A binder for this site had to cover an exposed β-sheet on which aliphatic side chains lay among polar and charged ones, with acidic residues along the rim. The chemical problem was to bury the former while compensating the latter for lost water. The target was a bacterial fatty acid kinase subunit A-like middle domain-containing protein, possibly a single domain of it. All structures and binding changes described here were computed, not measured in a laboratory.

Target sequence: MIEFRYDTQLLIEGKHLSEEEINDYFVNNFKGDCLLAVGDDELIKIHFHTNEPWQVLEYCSTLGEIFDIVIEDMDRQARGLQG

Starting binder, the initial lead: MSRRERRRKRARRRKIRYIRVLLEVAAELKGEAGGAGAAGDEDRQEEASEGYRTAKELVQWVDAQDDISAEAVAAEARRLNPRVAELFVRLLRQ

## Trial 1: R12Y

Arg12, in the binder's first helix, formed a salt bridge with target Glu19 and rested against Gly39. The predicted effect of R12Y was strongly unfavorable for binding. The binder adopted a different pose, with the tyrosine hydrogen-bonded to the backbone of target Leu35. The lost charge pair had probably helped to position the helix.

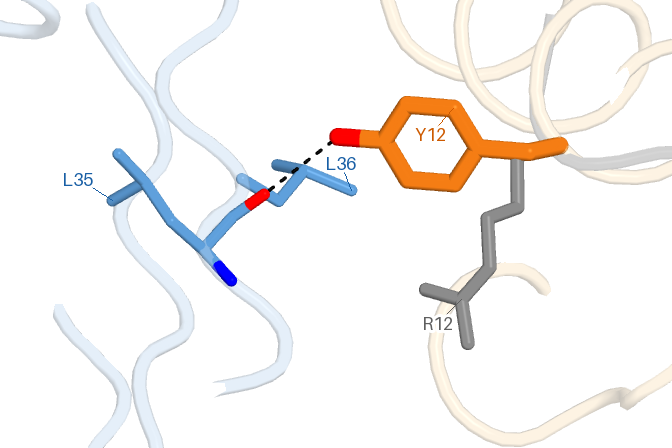
R12Y near target Leu35 and Leu36, with the old binder overlaid on the new pose (old side chain gray, new orange, target residues blue). Throughout, dashed lines are the polar contacts of just the one model drawn; the discussion ignores those that don't recur across predictions.

## Trial 2: R13V

Next along the helix, binder Arg13 paired with target Asp40 and Glu42 and lay against Leu43. R13V yielded a binder predicted to be looser than the current lead. Valine made no lasting contact and the pose changed, suggesting that a short, neutral side chain could not hold this acidic loop.

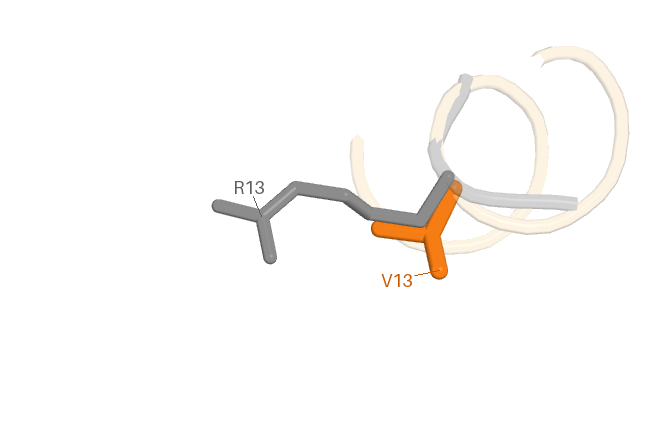
R13V, with the old binder overlaid on the new pose and no target residue near enough to draw.

## Trial 3: R20D

R20D reversed the charge of a first-helix arginine that touched target Leu11 and Lys45 and paired with Asp68. Predicted binding was improved, and the variant became the current lead. Binder Asp20 formed a salt bridge with target Lys45. Turning a like-charged neighbor into a partner apparently outweighed the contacts surrendered.

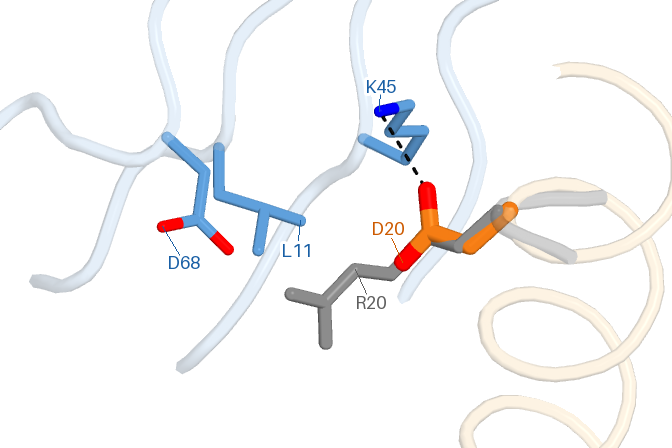
R20D with target Leu11, Lys45 and Asp68.

## Trial 4: K9R

Binder Lys9, early in the first helix, touched target Asp40 and paired with Glu42. The computed effect of K9R was neutral for binding, and lysine was retained. Arginine formed salt bridges with target Asp40, Asp41 and Glu42, but these may have added little where a positive charge was already present.

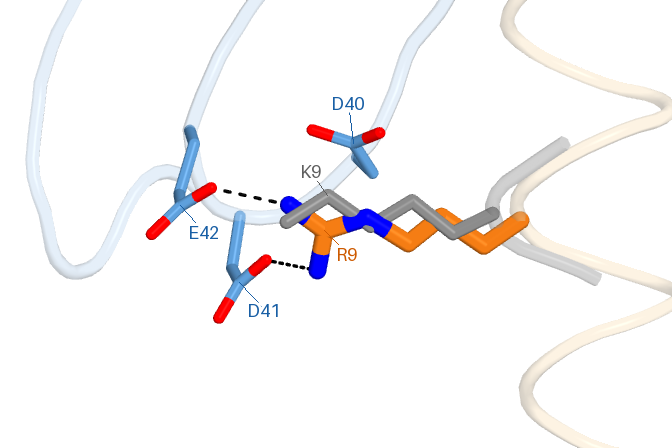
K9R with target Asp40, Asp41 and Glu42.

## Trial 5: L23V

Leu23 of the binder's first helix lay across Gln9 and His47 on the target's sheet. L23V gave a much looser binder in the prediction. The variant could not be placed reliably, so its contacts were uncertain; the shorter, β-branched valine may have failed to reach the sheet.

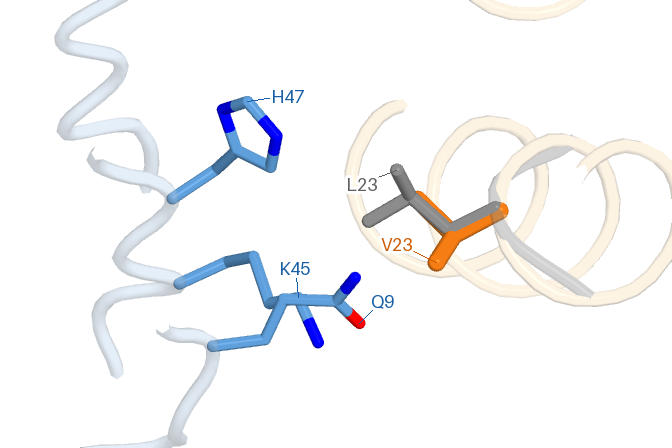
L23V overlaid on the earlier pose, with target Gln9, Lys45 and His47.

## Trial 6: L23H

L23H put a polar ring in place of the same leucine over target Gln9 and His47. Modelled binding was severely impaired. Histidine touched and hydrogen-bonded to target Gln9 but left His47, while binder Lys56 lost a hydrogen bond to target His49. The new polar contact seemed a poor substitute for leucine's fit.

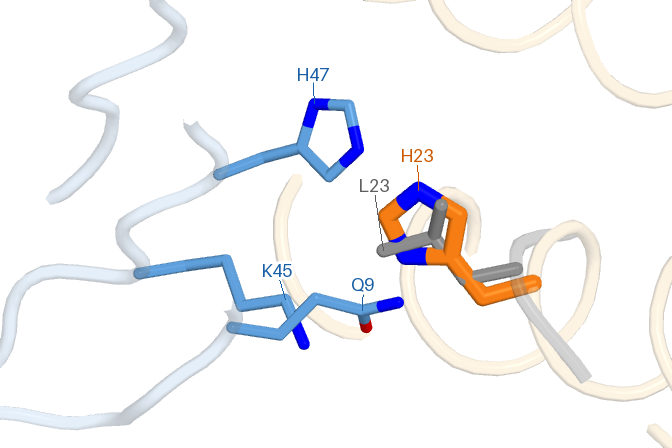
L23H with target Gln9, Lys45 and His47.

## Trial 7: A27R

Binder Ala27, one turn farther along, had no consistent contact with the target. The predicted effect of A27R was favorable for binding, and it joined R20D in the current lead. Arginine hydrogen-bonded to target Gln9 and lay against Glu72, its length presumably opening up polar surface beyond alanine's reach.

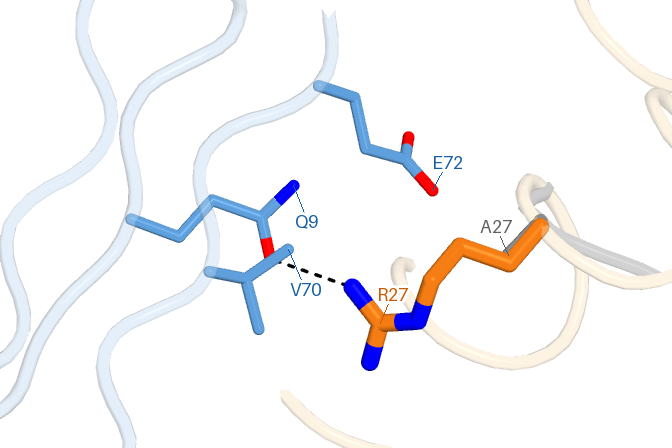
A27R with target Gln9, Val70 and Glu72.

## Trial 8: R13N

In the current lead, Arg13 paired with target Asp40 and touched Leu43. R13N, applied to this binder, yielded a far looser predicted complex. Asparagine only grazed target Leu43, and the pose shifted. Binder Arg8 and Arg12 picked up target Asp40, but binder Lys9 stopped packing against it, binder Ile16 left target Val38 and Gly39, and binder Glu5 approached the like-charged target Glu42. As with valine, removing the long cation appeared to unseat the helix.

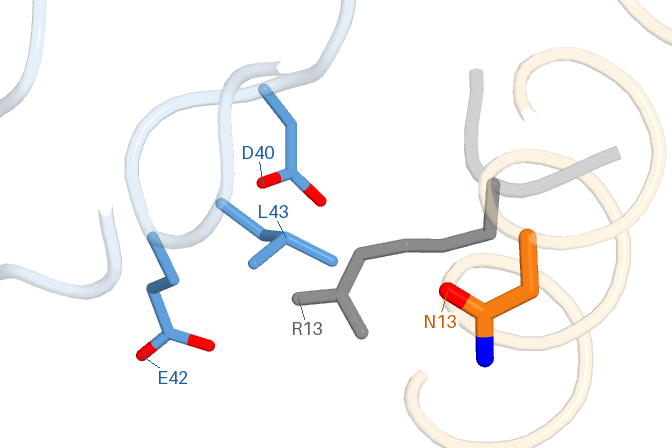
R13N with target Asp40, Glu42 and Leu43.

## Trial 9: R27Y

R27Y replaced the binder arginine that hydrogen-bonded to target Gln9 and touched Glu72. Binding was predicted to be impaired. Tyrosine kept only the contact with target Glu72, suggesting that the hydrogen bond, the positive charge or both mattered beyond simple bulk.

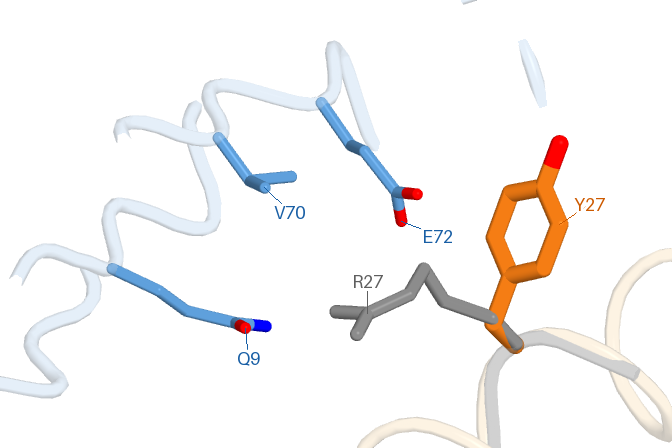
R27Y with target Gln9, Val70 and Glu72.

## Trial 10: V59I

Val59, in the binder's second helix, just brushed target Leu36. The computed effect of V59I was highly unfavorable for binding. Isoleucine brushed the same residue, so the contacts did not explain the result.

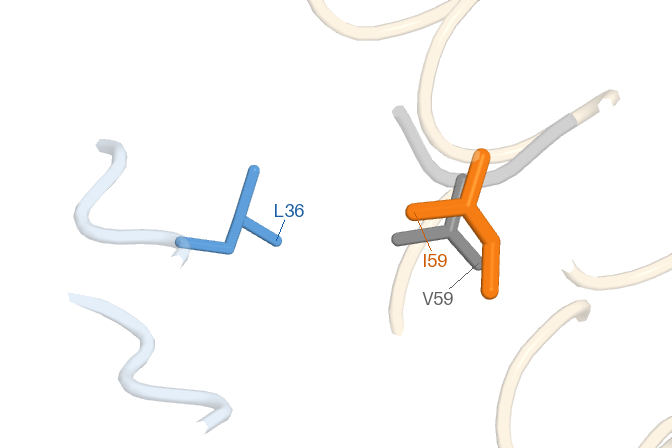
V59I with target Leu36.

## Trial 11: L23F

L23F enlarged the binder leucine that covered target Gln9 and His47. It produced a binder expected to hold the target far more loosely. Phenylalanine kept both contacts and added target Lys45, but binder Arg27 and Lys56 lost their hydrogen bonds to target Gln9 and His47, respectively. The ring probably crowded this polar network.

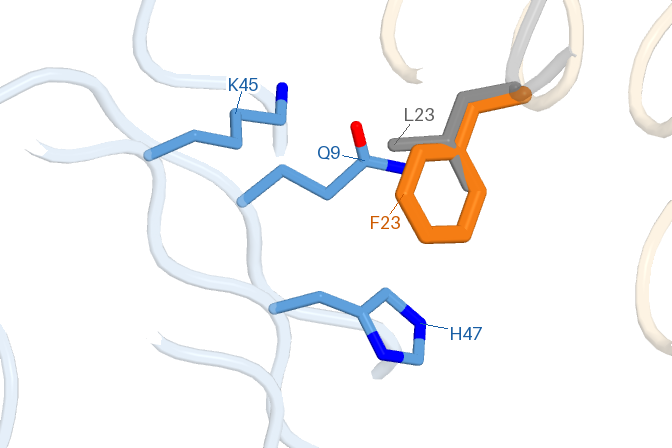
L23F with target Gln9, Lys45 and His47.

## Trial 12: K56N

From the second helix, binder Lys56 paired with target Asp7 and hydrogen-bonded to His47 and His49. Predicted binding under K56N was preserved, and the current lead stayed unchanged. Asparagine had no steady partner. Elsewhere, binder Ile19 moved from target Leu36 to Val38, binder Ile16 lost some packing, binder Arg27 settled against target Gln9, and binder Asp20 neared target Asp68. The lysine's bonds seemed dispensable, perhaps because they only just repaid the cost of desolvation.

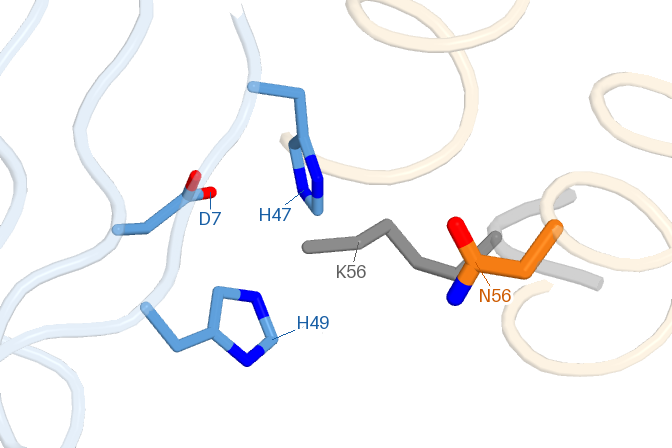
K56N with target Asp7, His47 and His49.

## Trial 13: K56H

K56H exchanged the same lysine, partner to target Asp7, His47 and His49, for an imidazole side chain. Its modelled effect was strongly unfavorable for binding. Histidine scarcely reached target His47; binder Ile19 gained target Val38, and binder Arg12 lost target Gly39. Since asparagine had been tolerated, the missing lysine bonds were an insufficient explanation, and the rigid ring may have fitted poorly.

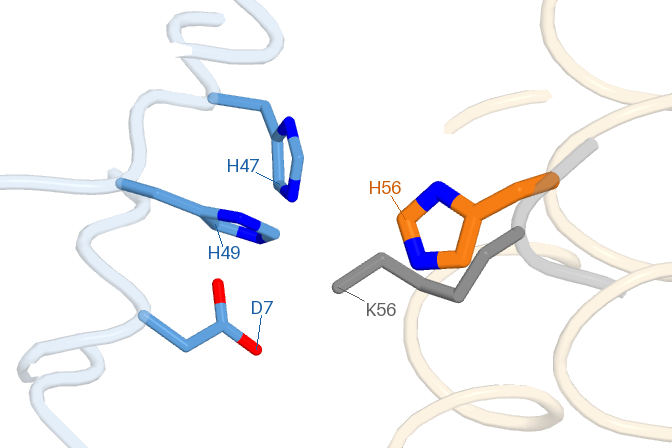
K56H with target Asp7, His47 and His49.

## Trial 14: L23E

L23E introduced a carboxylate where binder Leu23 met target Gln9 and His47. The result was a looser predicted binder. Glutamate touched target Gln9, paired with Lys45 and hydrogen-bonded to His47, while binder Lys56 lost its bonds to target His47 and His49. The salt bridge may explain why the setback was milder than with valine, histidine or phenylalanine.

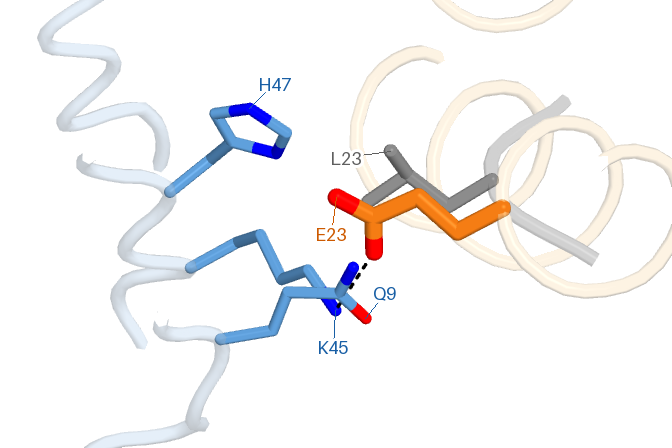
L23E with target Gln9, Lys45 and His47.

## Trial 15: I16K

Ile16 of the binder's first helix sat among target Val38, Gly39, Leu43 and Lys45. Computed binding under I16K was greatly impaired. The binder took another pose, with the lysine against target Leu36 and Val38. A cation was probably costly to bury in a largely nonpolar patch beside target Lys45.

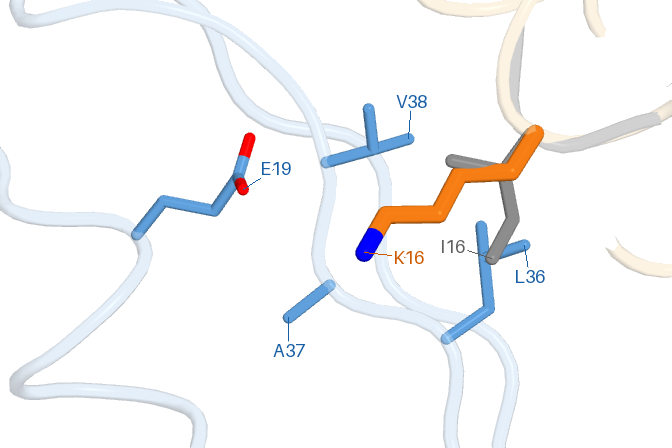
I16K with target Glu19, Leu36, Ala37 and Val38, the old binder overlaid on the new pose.

## Trial 16: Y52W

Binder Tyr52, in the second helix, made only glancing contact with target Asp7 and Met74. Y52W was predicted to be neutral for binding and was not carried forward. Tryptophan rested against target Met74, but extra packing at this position apparently brought little net benefit.

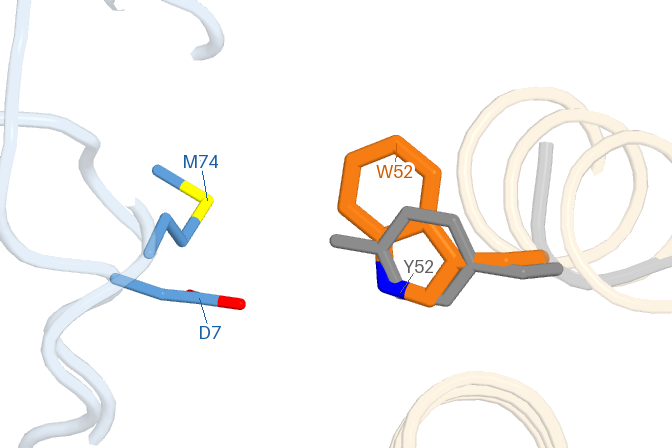
Y52W with target Asp7 and Met74.

## Trial 17: I16Y

I16Y placed an aromatic ring where binder Ile16 met target Val38, Gly39, Leu43 and Lys45. It yielded a binder modelled as much looser than the current lead. No dependable pose emerged; tyrosine may have been too large for the space that isoleucine filled.

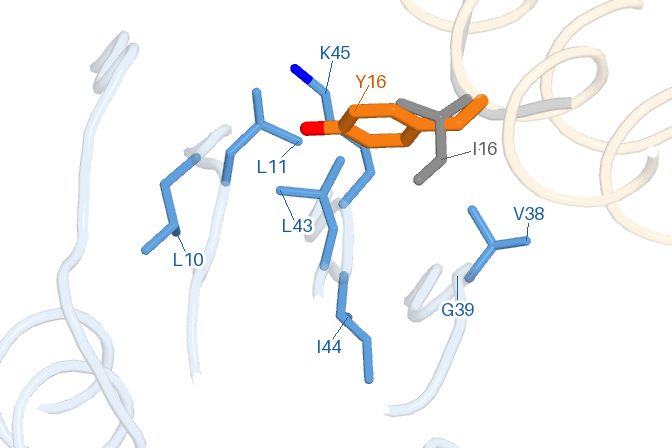
I16Y overlaid on the earlier pose, with target residues including Val38, Gly39, Leu43 and Lys45.

## Trial 18: K30R

Binder Lys30, late in the first helix, touched only target Gln77. Predicted binding under K30R was improved, and the mutation entered the current lead. Arginine formed salt bridges with target Asp7 and Glu72, lay against Met74 and hydrogen-bonded to Gln77. Binder Arg27 also gained a salt bridge to target Glu72, while binder Ile19 took over target Val38 from binder Ile16 and packing around target Lys45 thinned. The broad guanidinium group probably helped by engaging several partners at once.

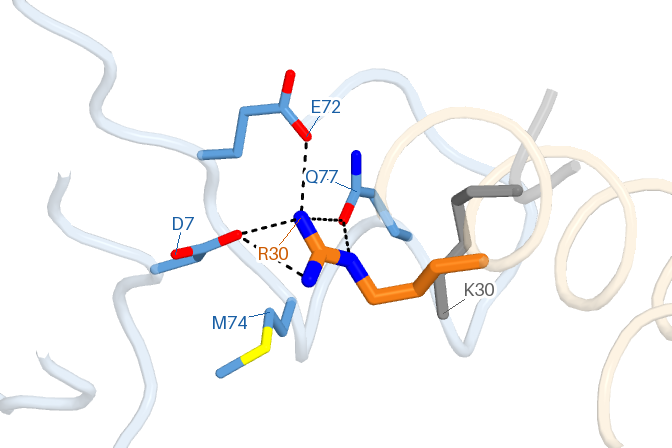
K30R with target Asp7, Glu72, Met74 and Gln77.

## The resulting design and the site's preferences

The best design was R20D+A27R+K30R, predicted to bind far better than the starting binder through a confidently modelled interface.

Final sequence: MSRRERRRKRARRRKIRYIDVLLEVARELRGEAGGAGAAGDEDRQEEASEGYRTAKELVQWVDAQDDISAEAVAAEARRLNPRVAELFVRLLRQ

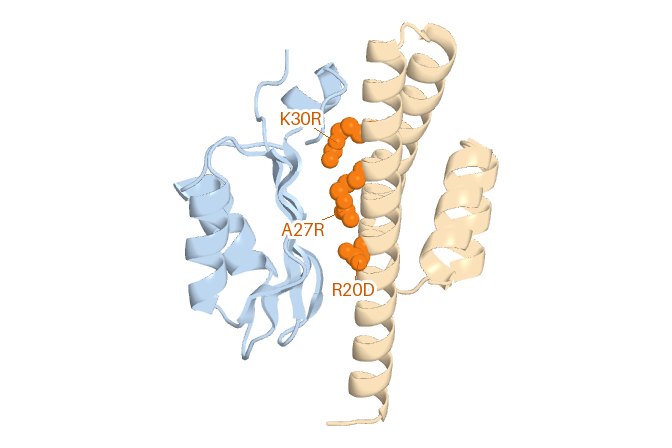
The final complex, with the target pale blue, the binder pale orange and the side chains of R20D+A27R+K30R as orange spheres.

The predictions favored a first helix with an aliphatic center and cationic flanks. At one end, binder Arg12 and Arg13, with lysine or arginine at position 9, met target Glu19 and the acidic loop from Asp40 to Glu42. At the other, arginines at binder positions 27 and 30 engaged target Asp7, Gln9, Glu72 and Gln77. Between them, binder Ile16 and Leu23 were preferred to every replacement tried, the unvaried Ile19 covered target Leu36 and Val38, and aspartate at binder position 20 complemented target Lys45.

The predictions disfavored neutral replacements for binder Arg12, Arg13 and Arg27, lysine or tyrosine at position 16, and shorter, aromatic or acidic side chains at 23. The second helix tolerated tryptophan at 52 and asparagine at 56, but not histidine at 56 or isoleucine at 59. Added contacts alone did not ensure better predicted binding; the favored mutations matched a nearby target charge and left the aliphatic residues in place.